Reading a minibinder against arsenate reductase, one substitution at a time

The target is arsenate reductase (glutathione/glutaredoxin) from Yarrowia.

Target sequence: MMTTAISPTTLRTWMDGAKRVCVVDVRDDDYNQGGHIRGAVNFPSANFTKSFEDLVETSASAEAVVFHCQFSQVRGPQCARYYESKIKALDSFKGQEVCVLSGGFNSWYDEFACTKYIER

Starting binder: DRRLREMERILRDFARDYRSGRVNPRDYARERGIPVRYDPNASDARVFDIVYRYLYREYKDYKRRNGQ

Predicted starting complex, target first:
Amino acid sequence: MMTTAISPTTLRTWMDGAKRVCVVDVRDDDYNQGGHIRGAVNFPSANFTKSFEDLVETSASAEAVVFHCQFSQVRGPQCARYYESKIKALDSFKGQEVCVLSGGFNSWYDEFACTKYIER
Amino acid sequence: DRRLREMERILRDFARDYRSGRVNPRDYARERGIPVRYDPNASDARVFDIVYRYLYREYKDYKRRNGQ
């Protein structure tokens, strides 16, 4: 099962539209370096499995859940795959899209530095 | 630019090799003299990101200096 990679432009478009999106920043001690994506929630990868149930509640209304770390090379995809496998096993599964932000916060910052799409 | 392509290859290969278990990021950095510091108790995944960030920053700096 592959999680879908999406671009910063696609995520920005979702954030500005009607799609209900939950952005999950799985950075650890590197969280908030340079800020974070507007409205993102932080679920650090080091404790991700212990936080899974809290994330399910946080993302309950989301049509898409978008995972990322700094570069989306390891931590983001790992957490996305874990979330996807577990959420699909739940009786309450609602068909959420599980995505990874390509290039992570680094690519987001390259596109949107000094805009309203980054919070501190 | 041949240098840009080599730097891109290095980033791609490092990430692929880590994900497949072929490389330890601590050894990778030491063997190459990459001057990074990290908590000795940090996870392998966190150390990977620290090393990758260093390589990525060098790539971006080179790209900026050479007009992309």

Nothing here has been measured at the bench: the structures and the effects on binding are all computed predictions.

1. Imagine a version of this binder that differs from the starting design, our first current lead, only by R19Y. How would its affinity for the target compare? R19 sits near the end of the binder's helix 1. The model cannot yet settle how the lead docks, so we cannot say what R19 touches. The predicted answer is lower affinity than the lead, and R19 stays. Y19 has no dependable placement either, so the contacts offer no explanation. One possibility is that the arginine's positive charge matters here, since tyrosine gives it up for a neutral ring.

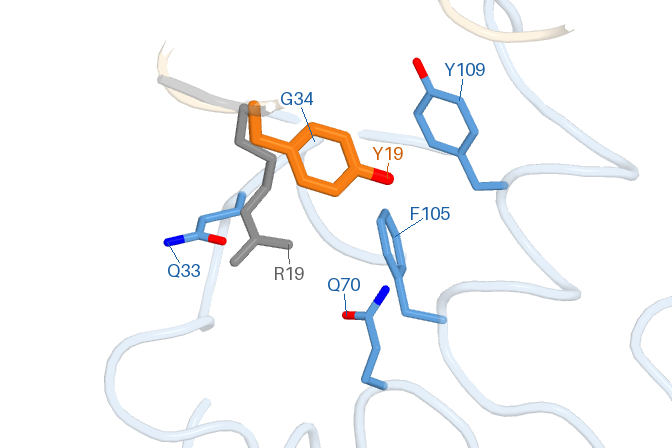
Close-up of R19Y, with the old side chain in gray, the new one in orange and the target's Q33, G34, Q70, F105 and Y109 in blue; the old binder is laid onto the new pose. The close-ups each come from a single predicted structure, whose polar contacts are dashed; a bond that most other predictions lack is treated as absent in the text.

2. Does F48E + Y52H cost us anything in binding to the target? Both positions are on the binder's helix 3, and both start as aromatic residues. As before, the lead's docking is too uncertain to list what they touch. Yes, some binding is lost, according to the prediction, and neither substitution is carried forward. The variant's own docking is equally unsettled. Both changes replace a large, mostly greasy ring with something more polar, which may weaken a helix face meant to bury itself. Since they came together, we cannot tell which one does the harm.

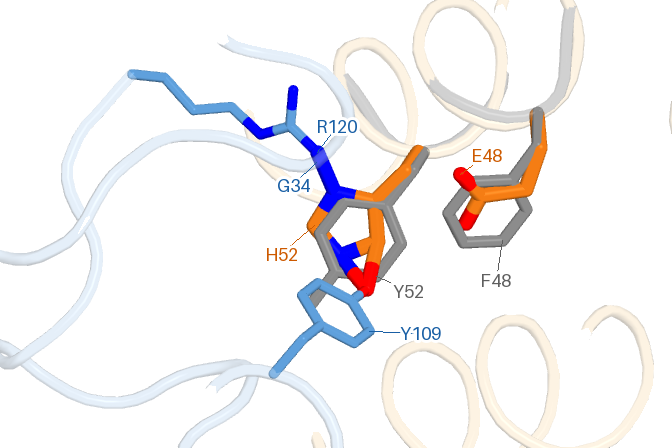
Close-up of Y52H and F48E near the target's G34, Y109 and R120, with the old binder laid onto the new pose.

3. R53Q: keep or toss, binding-wise? R53 is also on helix 3, one step along from Y52, and its contacts in the current lead are still undefined. Keep; binding is predicted to improve, so Q53 joins the current lead. The new side chain now has a place in the model, resting against the target's F71. Glutamine is polar but uncharged, and it may lie beside an aromatic ring more comfortably than a full positive charge does. That is a cautious inference, because we have no reliable "before" picture to set against it.

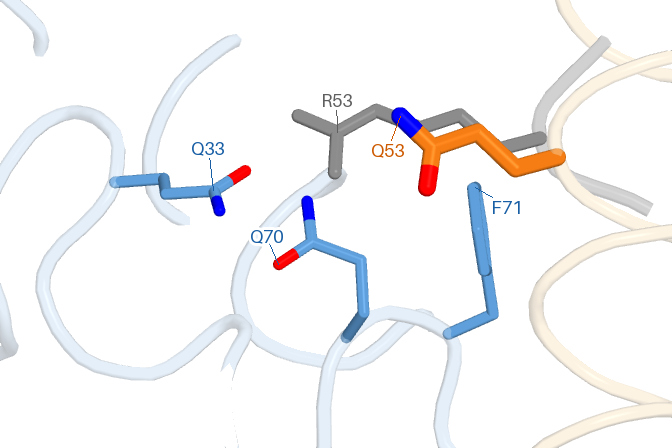
Close-up of R53Q beside the target's Q33, Q70 and F71.

4. Say whether R46H hurts or helps the binder's binding to the target. With the lead's docking now defined, R46 on helix 3 can be described. It forms a salt bridge with the target's D29 and lies against D30, though it also sits near R75, another positive charge. The substitution hurts, and the predicted loss is large; R46 stays. With H46 the model no longer finds a docking it can trust. Histidine is shorter than arginine and often uncharged, so it is probably a poorer partner for those acidic residues.

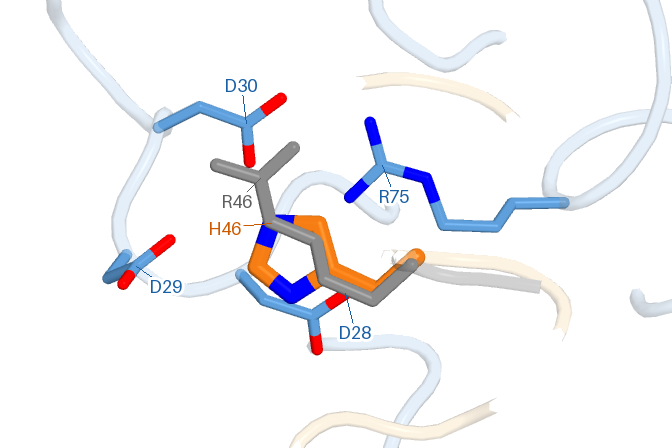
Close-up of R46H near the target's D28, D29, D30 and R75.

5. Imagine a version of this binder that differs from the current lead only by P40D. How would its affinity for the target compare? P40 is in the loop leading into helix 3, and it has no lasting contact with the target. The prediction is lower affinity than the lead, so P40 remains. D40 does not reach the target either, which means the contacts do not explain the drop. Proline is unusually rigid, and losing it may loosen the loop, but that is only a guess.

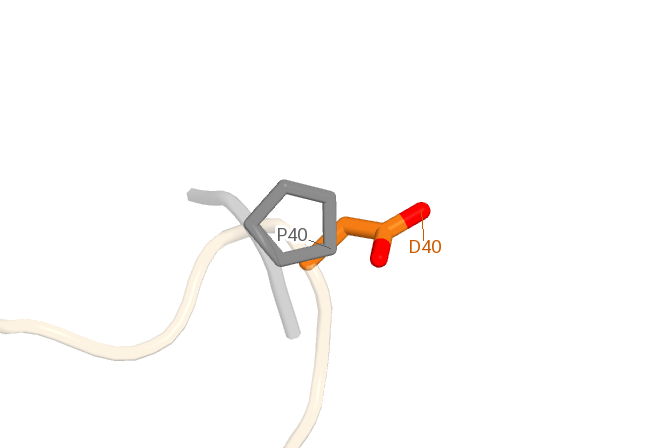
Close-up of P40D, where no target residue is close enough to be drawn.

6. Does Y52H cost us anything in binding to the target? This is one half of the pair from the second variant, now tested alone on a better-defined lead. Y52 on helix 3 nestles against the target's F71 and Q73. Yes: a large loss of binding is predicted, and Y52 stays. H52 leaves the model without a trustworthy docking. Histidine does have a ring, but a smaller and more polar one, so it likely covers F71 less well than tyrosine does.

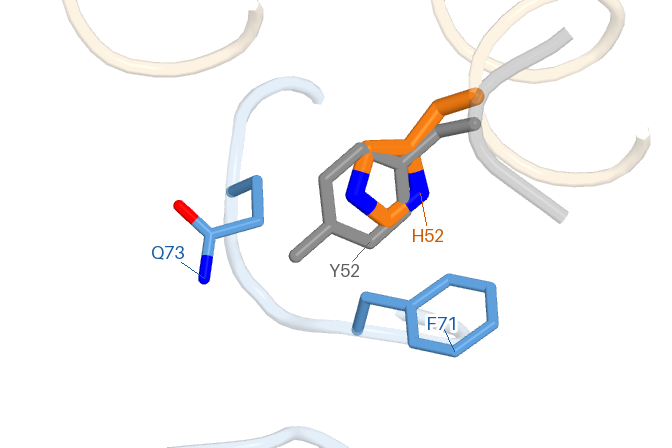
Close-up of Y52H near the target's F71 and Q73.

7. Y52S: keep or toss, binding-wise? The position is the same, and so is the starting point: tyrosine against the target's F71 and Q73. Serine keeps a hydroxyl group but has no ring at all. Toss; binding is predicted to worsen by a large margin, and the lead is unchanged. Again the docking can no longer be pinned down. A hydroxyl alone does not seem to be enough here, which suggests that the bulk of the tyrosine ring is doing much of the work.

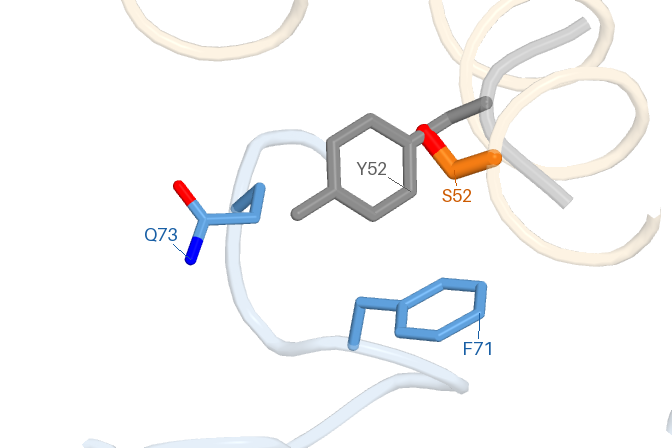
Close-up of Y52S near the target's F71 and Q73.

8. Say whether R19F + R46A hurts or helps the binder's binding to the target. In the current lead, R19 on helix 1 hydrogen-bonds to the target's Q73, at both its backbone and its side chain. R46 on helix 3 has its salt bridge with D29 and its contact with D30, close to R75. The pair hurts, with a large predicted loss, and both arginines stay. Neither new residue has a reliable placement. Two positive, polar side chains are gone, so the loss of hydrogen bonds and of the salt bridge is a natural suspect. How the damage divides between them is unknown.

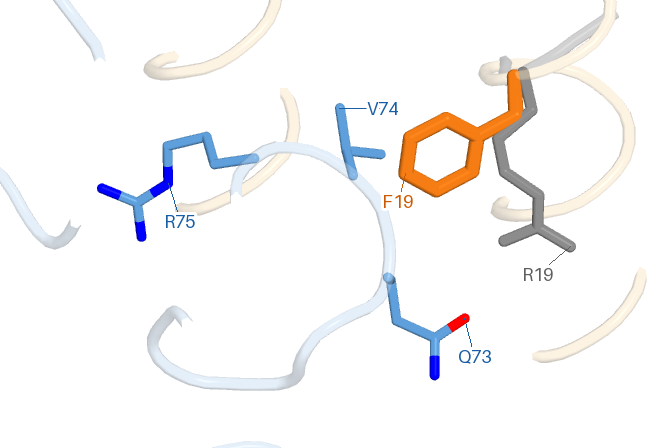
Close-up of R19F near the target's Q73, V74 and R75, with the variant laid onto the earlier design's pose.

9. Imagine a version of this binder that differs from the current lead only by P35D + D39P. How would its affinity for the target compare? Both residues are in the loop before helix 3, and neither has a lasting contact with the target. The prediction is higher affinity than the lead, so D35 and P39 are both carried forward. D35 still touches nothing on the target, while P39 now rests against D29. Removing a negative charge from the neighborhood of an acidic target residue may help. The two changes were made together, however, so the gain belongs to the pair.

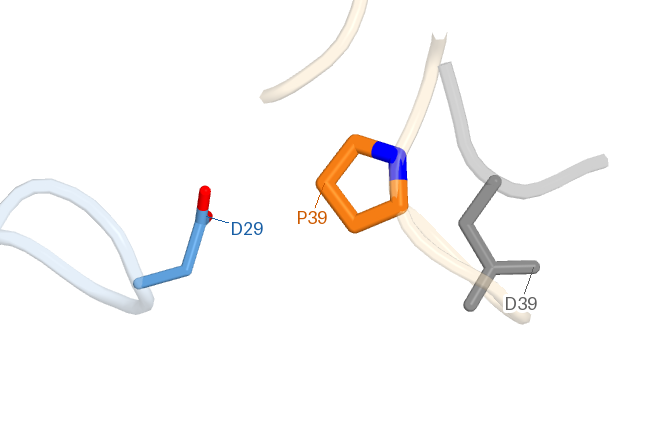
Close-up of D39P beside the target's D29.

10. Does I34R cost us anything in binding to the target? I34 is in the same loop, next to the new D35, and has no steady contact with the target. Yes, and the predicted loss is large; I34 stays. R34 makes no lasting contact either, so the interface does not account for the result. Isoleucine is greasy and arginine is charged. Perhaps I34 helps hold the binder's own fold together, a job that a charged side chain would do badly.

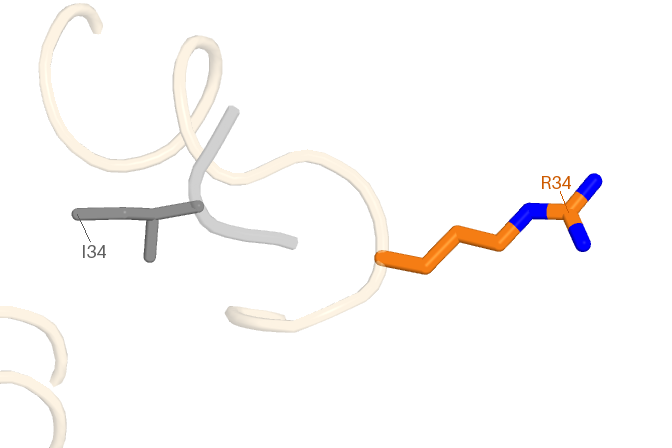
Close-up of I34R, with the old binder laid onto the new pose and no target residue close enough to be drawn.

11. R46M: keep or toss, binding-wise? In the current lead, R46 forms salt bridges with both D29 and D30 of the target, lies against D30, and still has the positively charged R75 nearby. Methionine is also a long side chain, but it carries no charge. Toss; the predicted loss of binding is large, and R46 stays. The variant has no docking the model can stand behind. Since length is roughly preserved and charge is not, the positive charge facing the two aspartates looks like the feature that matters.

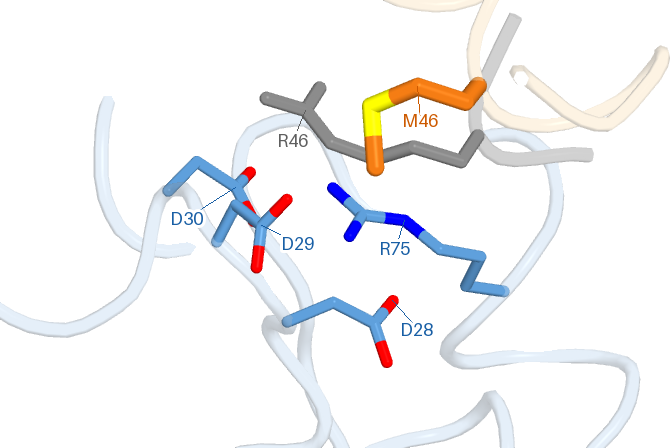
Close-up of R46M near the target's D28, D29, D30 and R75.

12. Say whether P39S + Q53D hurts or helps the binder's binding to the target. Both residues arrived in earlier rounds: P39 in the loop, against the target's D29, and Q53 on helix 3, against F71. The pair hurts, by prediction, and P39 and Q53 are retained. S39 loses its hold on the target, while D53 still lies against F71. The missing contact at D29 is one plausible cause. The new negative charge at position 53 could also contribute, and this variant cannot separate the two.

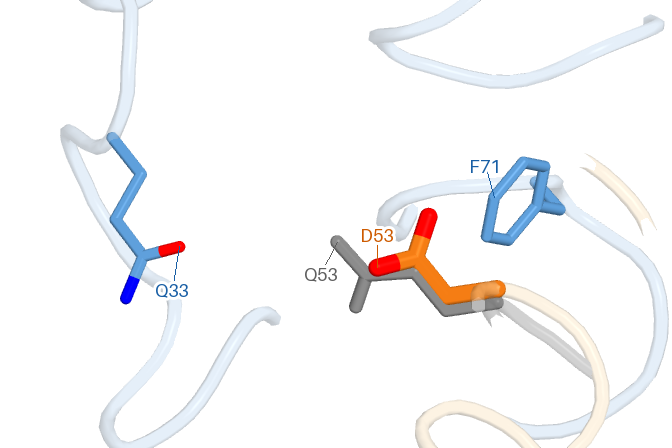
Close-up of Q53D near the target's Q33 and F71.

13. Imagine a version of this binder that differs from the current lead only by R19M + Y56G. How would its affinity for the target compare? R19 hydrogen-bonds to the backbone and side chain of the target's Q73. Y56, further along helix 3, lies against F71 and N106 and hydrogen-bonds to N106. The prediction is much lower affinity than the lead, and both residues stay. The binder now docks differently. M19 is in contact with the target's own F48, Q78, C79 and Y82, and its backbone hydrogen-bonds to the backbone of the target's F48 and T49, while G56 holds nothing. Glycine has no side chain to replace what Y56 offered, but the joint change leaves the blame shared.

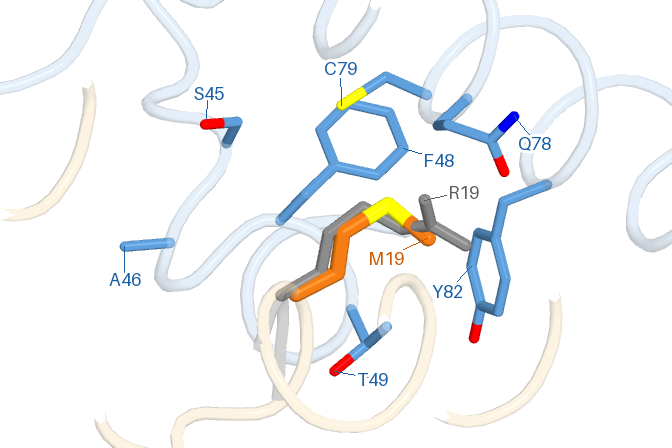
Close-up of R19M near the target's S45, A46, F48, T49, Q78, C79 and Y82, with the old binder laid onto the new pose.

14. Does A45S cost us anything in binding to the target? A45, just before R46 on helix 3, only grazes the target's V74, R75 and Q78. The substitution adds a single hydroxyl group. Yes, some binding is predicted to be lost, and A45 stays. S45 grazes the same three residues, so the contacts do not explain the drop. A small polar group may simply be less welcome than a plain methyl at this spot, though the evidence for that is thin.

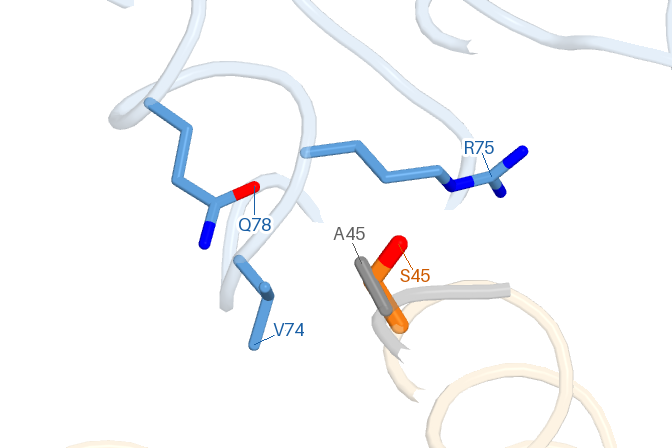
Close-up of A45S near the target's V74, R75 and Q78.

15. Q53M: keep or toss, binding-wise? Q53 lies against the target's F71. Methionine is similar in length but greasier, and one might expect it to enjoy an aromatic neighbor. Toss; binding is predicted to worsen, and Q53 stays. M53 still covers F71 and even adds a contact with Q70, so a longer list of contacts does not mean a better binder. The likely difference is polarity: glutamine can form hydrogen bonds with its surroundings, including water, and methionine's side chain does so poorly.

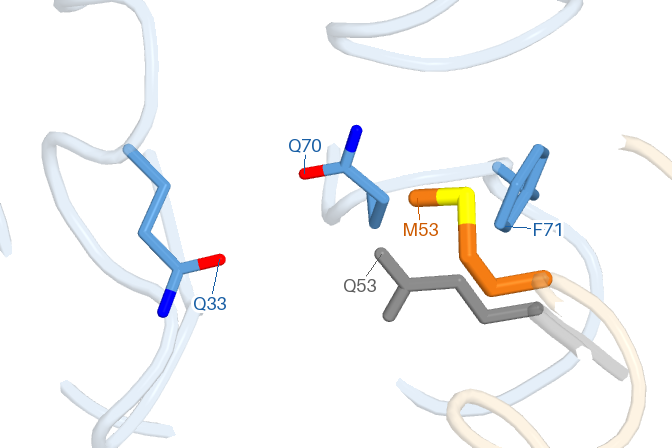
Close-up of Q53M near the target's Q33, Q70 and F71.

16. Say whether R19H + Y56E hurts or helps the binder's binding to the target. The old residues are familiar: R19 with its hydrogen bonds to Q73, and Y56 against F71 and N106 with a hydrogen bond to N106. The pair hurts, with a large predicted loss, and the lead keeps both originals. Neither H19 nor E56 has a dependable placement. E56 trades an aromatic ring for a negative charge, and H19 is shorter than arginine, so either change could weaken its contacts. Their separate effects remain unknown.

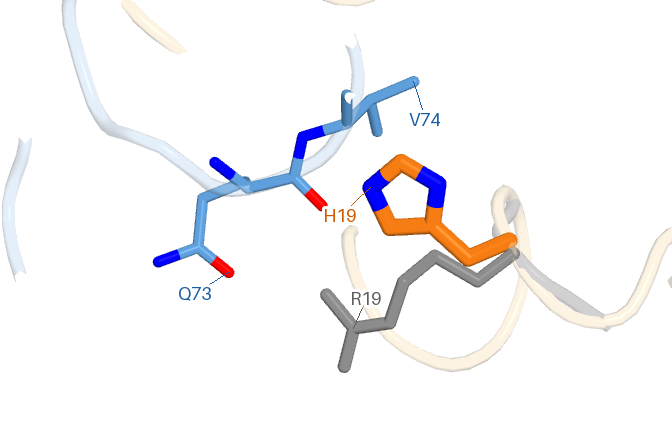
Close-up of R19H near the target's Q73 and V74, with the variant laid onto the earlier design's pose.

17. Imagine a version of this binder that differs from the current lead only by Y52M. How would its affinity for the target compare? Y52 still sits against the target's F71 and Q73. Methionine is large and greasy, but flexible and without a ring. The prediction is much lower affinity than the lead, so Y52 stays. The docking is lost from view once more. Greasy bulk alone apparently does not substitute for tyrosine, which points to the flat aromatic ring as the likely need beside F71.

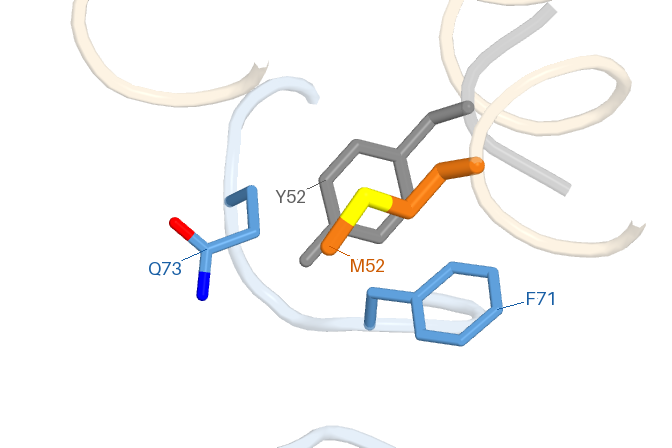
Close-up of Y52M near the target's F71 and Q73.

18. Does I50A cost us anything in binding to the target? I50 is on helix 3, but it has no lasting contact with the target. The substitution trims a bulky greasy side chain to a small one. No; it is predicted to gain binding, and A50 joins the current lead. A50 does not touch the target either, so the contacts leave the gain unexplained. A smaller side chain may let the helix sit more easily within the binder, but this is conjecture.

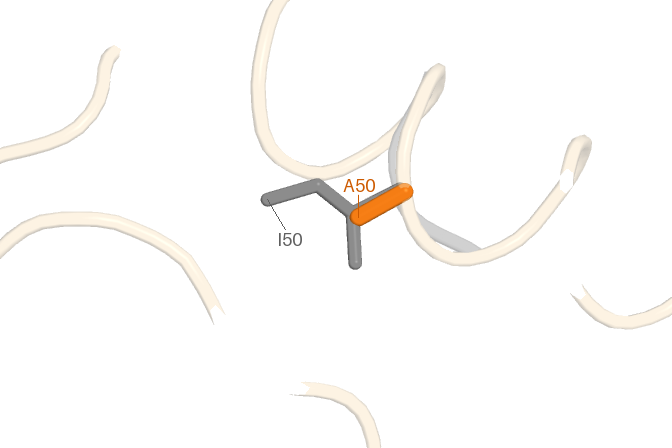
Close-up of I50A, where no target residue is close enough to be drawn.

19. N41D: keep or toss, binding-wise? N41 is in the loop before helix 3, beside P40, and has no steady contact with the target. The substitution barely changes the size of the side chain but adds a negative charge. Either; binding is predicted to be about the same, and the lead keeps N41. D41 does not reach the target, so its added charge probably has little to act on there.

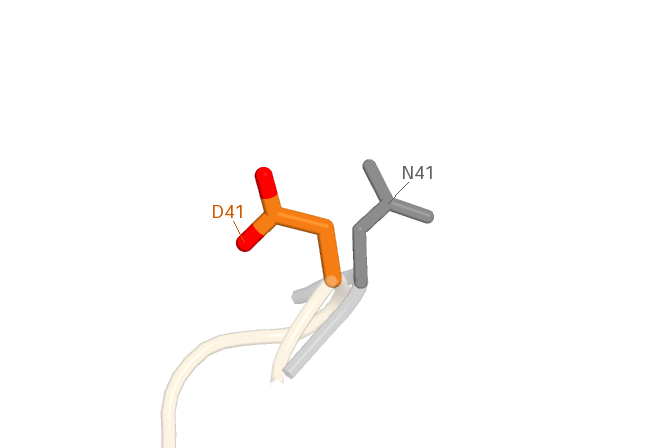
Close-up of N41D, where no target residue is close enough to be drawn.

The best design overall is therefore the starting binder with R53Q, P35D + D39P and I50A. Its predicted binding is far better than the start's, and its docking, undefined at first, is now modelled with confidence.

Final binder: DRRLREMERILRDFARDYRSGRVNPRDYARERGIDVRYPPNASDARVFDAVYQYLYREYKDYKRRNGQ

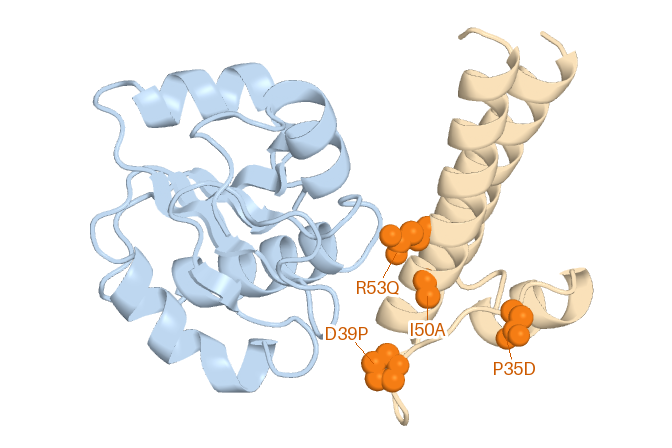
The whole final complex, with the target in pale blue, the binder in pale orange, and the side chains that differ from the start as orange spheres.

What does this target want from a binder? The predictions favor a helix 3 that carries most of the interface, with helix 1 and the loop in support.

Position 46 calls for a positive charge to meet the target's D29 and D30. Both single replacements, H and M, are predicted to cost a great deal, even though R75 lies close by. Position 52 calls for tyrosine against F71 and Q73: H, S and M all fail badly in the model, so neither a smaller ring, a bare hydroxyl nor ringless bulk is a good stand-in. Position 53 favors a neutral, polar side chain beside F71. Glutamine is preferred to arginine and methionine, while aspartate was tried only alongside P39S.

Other lessons carry more doubt. R19, with its hydrogen bonds to Q73, is worth keeping: tyrosine alone is predicted to be worse, though that test began from an unsettled docking, and F, M and H were tried only in pairs. Y56, against F71 and N106, was likewise changed only together with R19. P39 beside D29 looks useful, but it arrived with D35 and was removed along with Q53.

Some contacts in the final model were never tested alone. F48 lies against Q73 and V74, and Y18 also meets V74. D49 pairs with R75, despite having D30 nearby, and K60 pairs with D110. Their charges suit their partners, so they are reasonable to preserve.

Finally, do not ignore residues that miss the target. I34R and P40D are predicted to hurt, and I50A to help, without any of them touching it. Avoid putting a charge in place of I34, avoid removing the charge at 46 or the ring at 52, and do not judge a substitution by its number of contacts alone.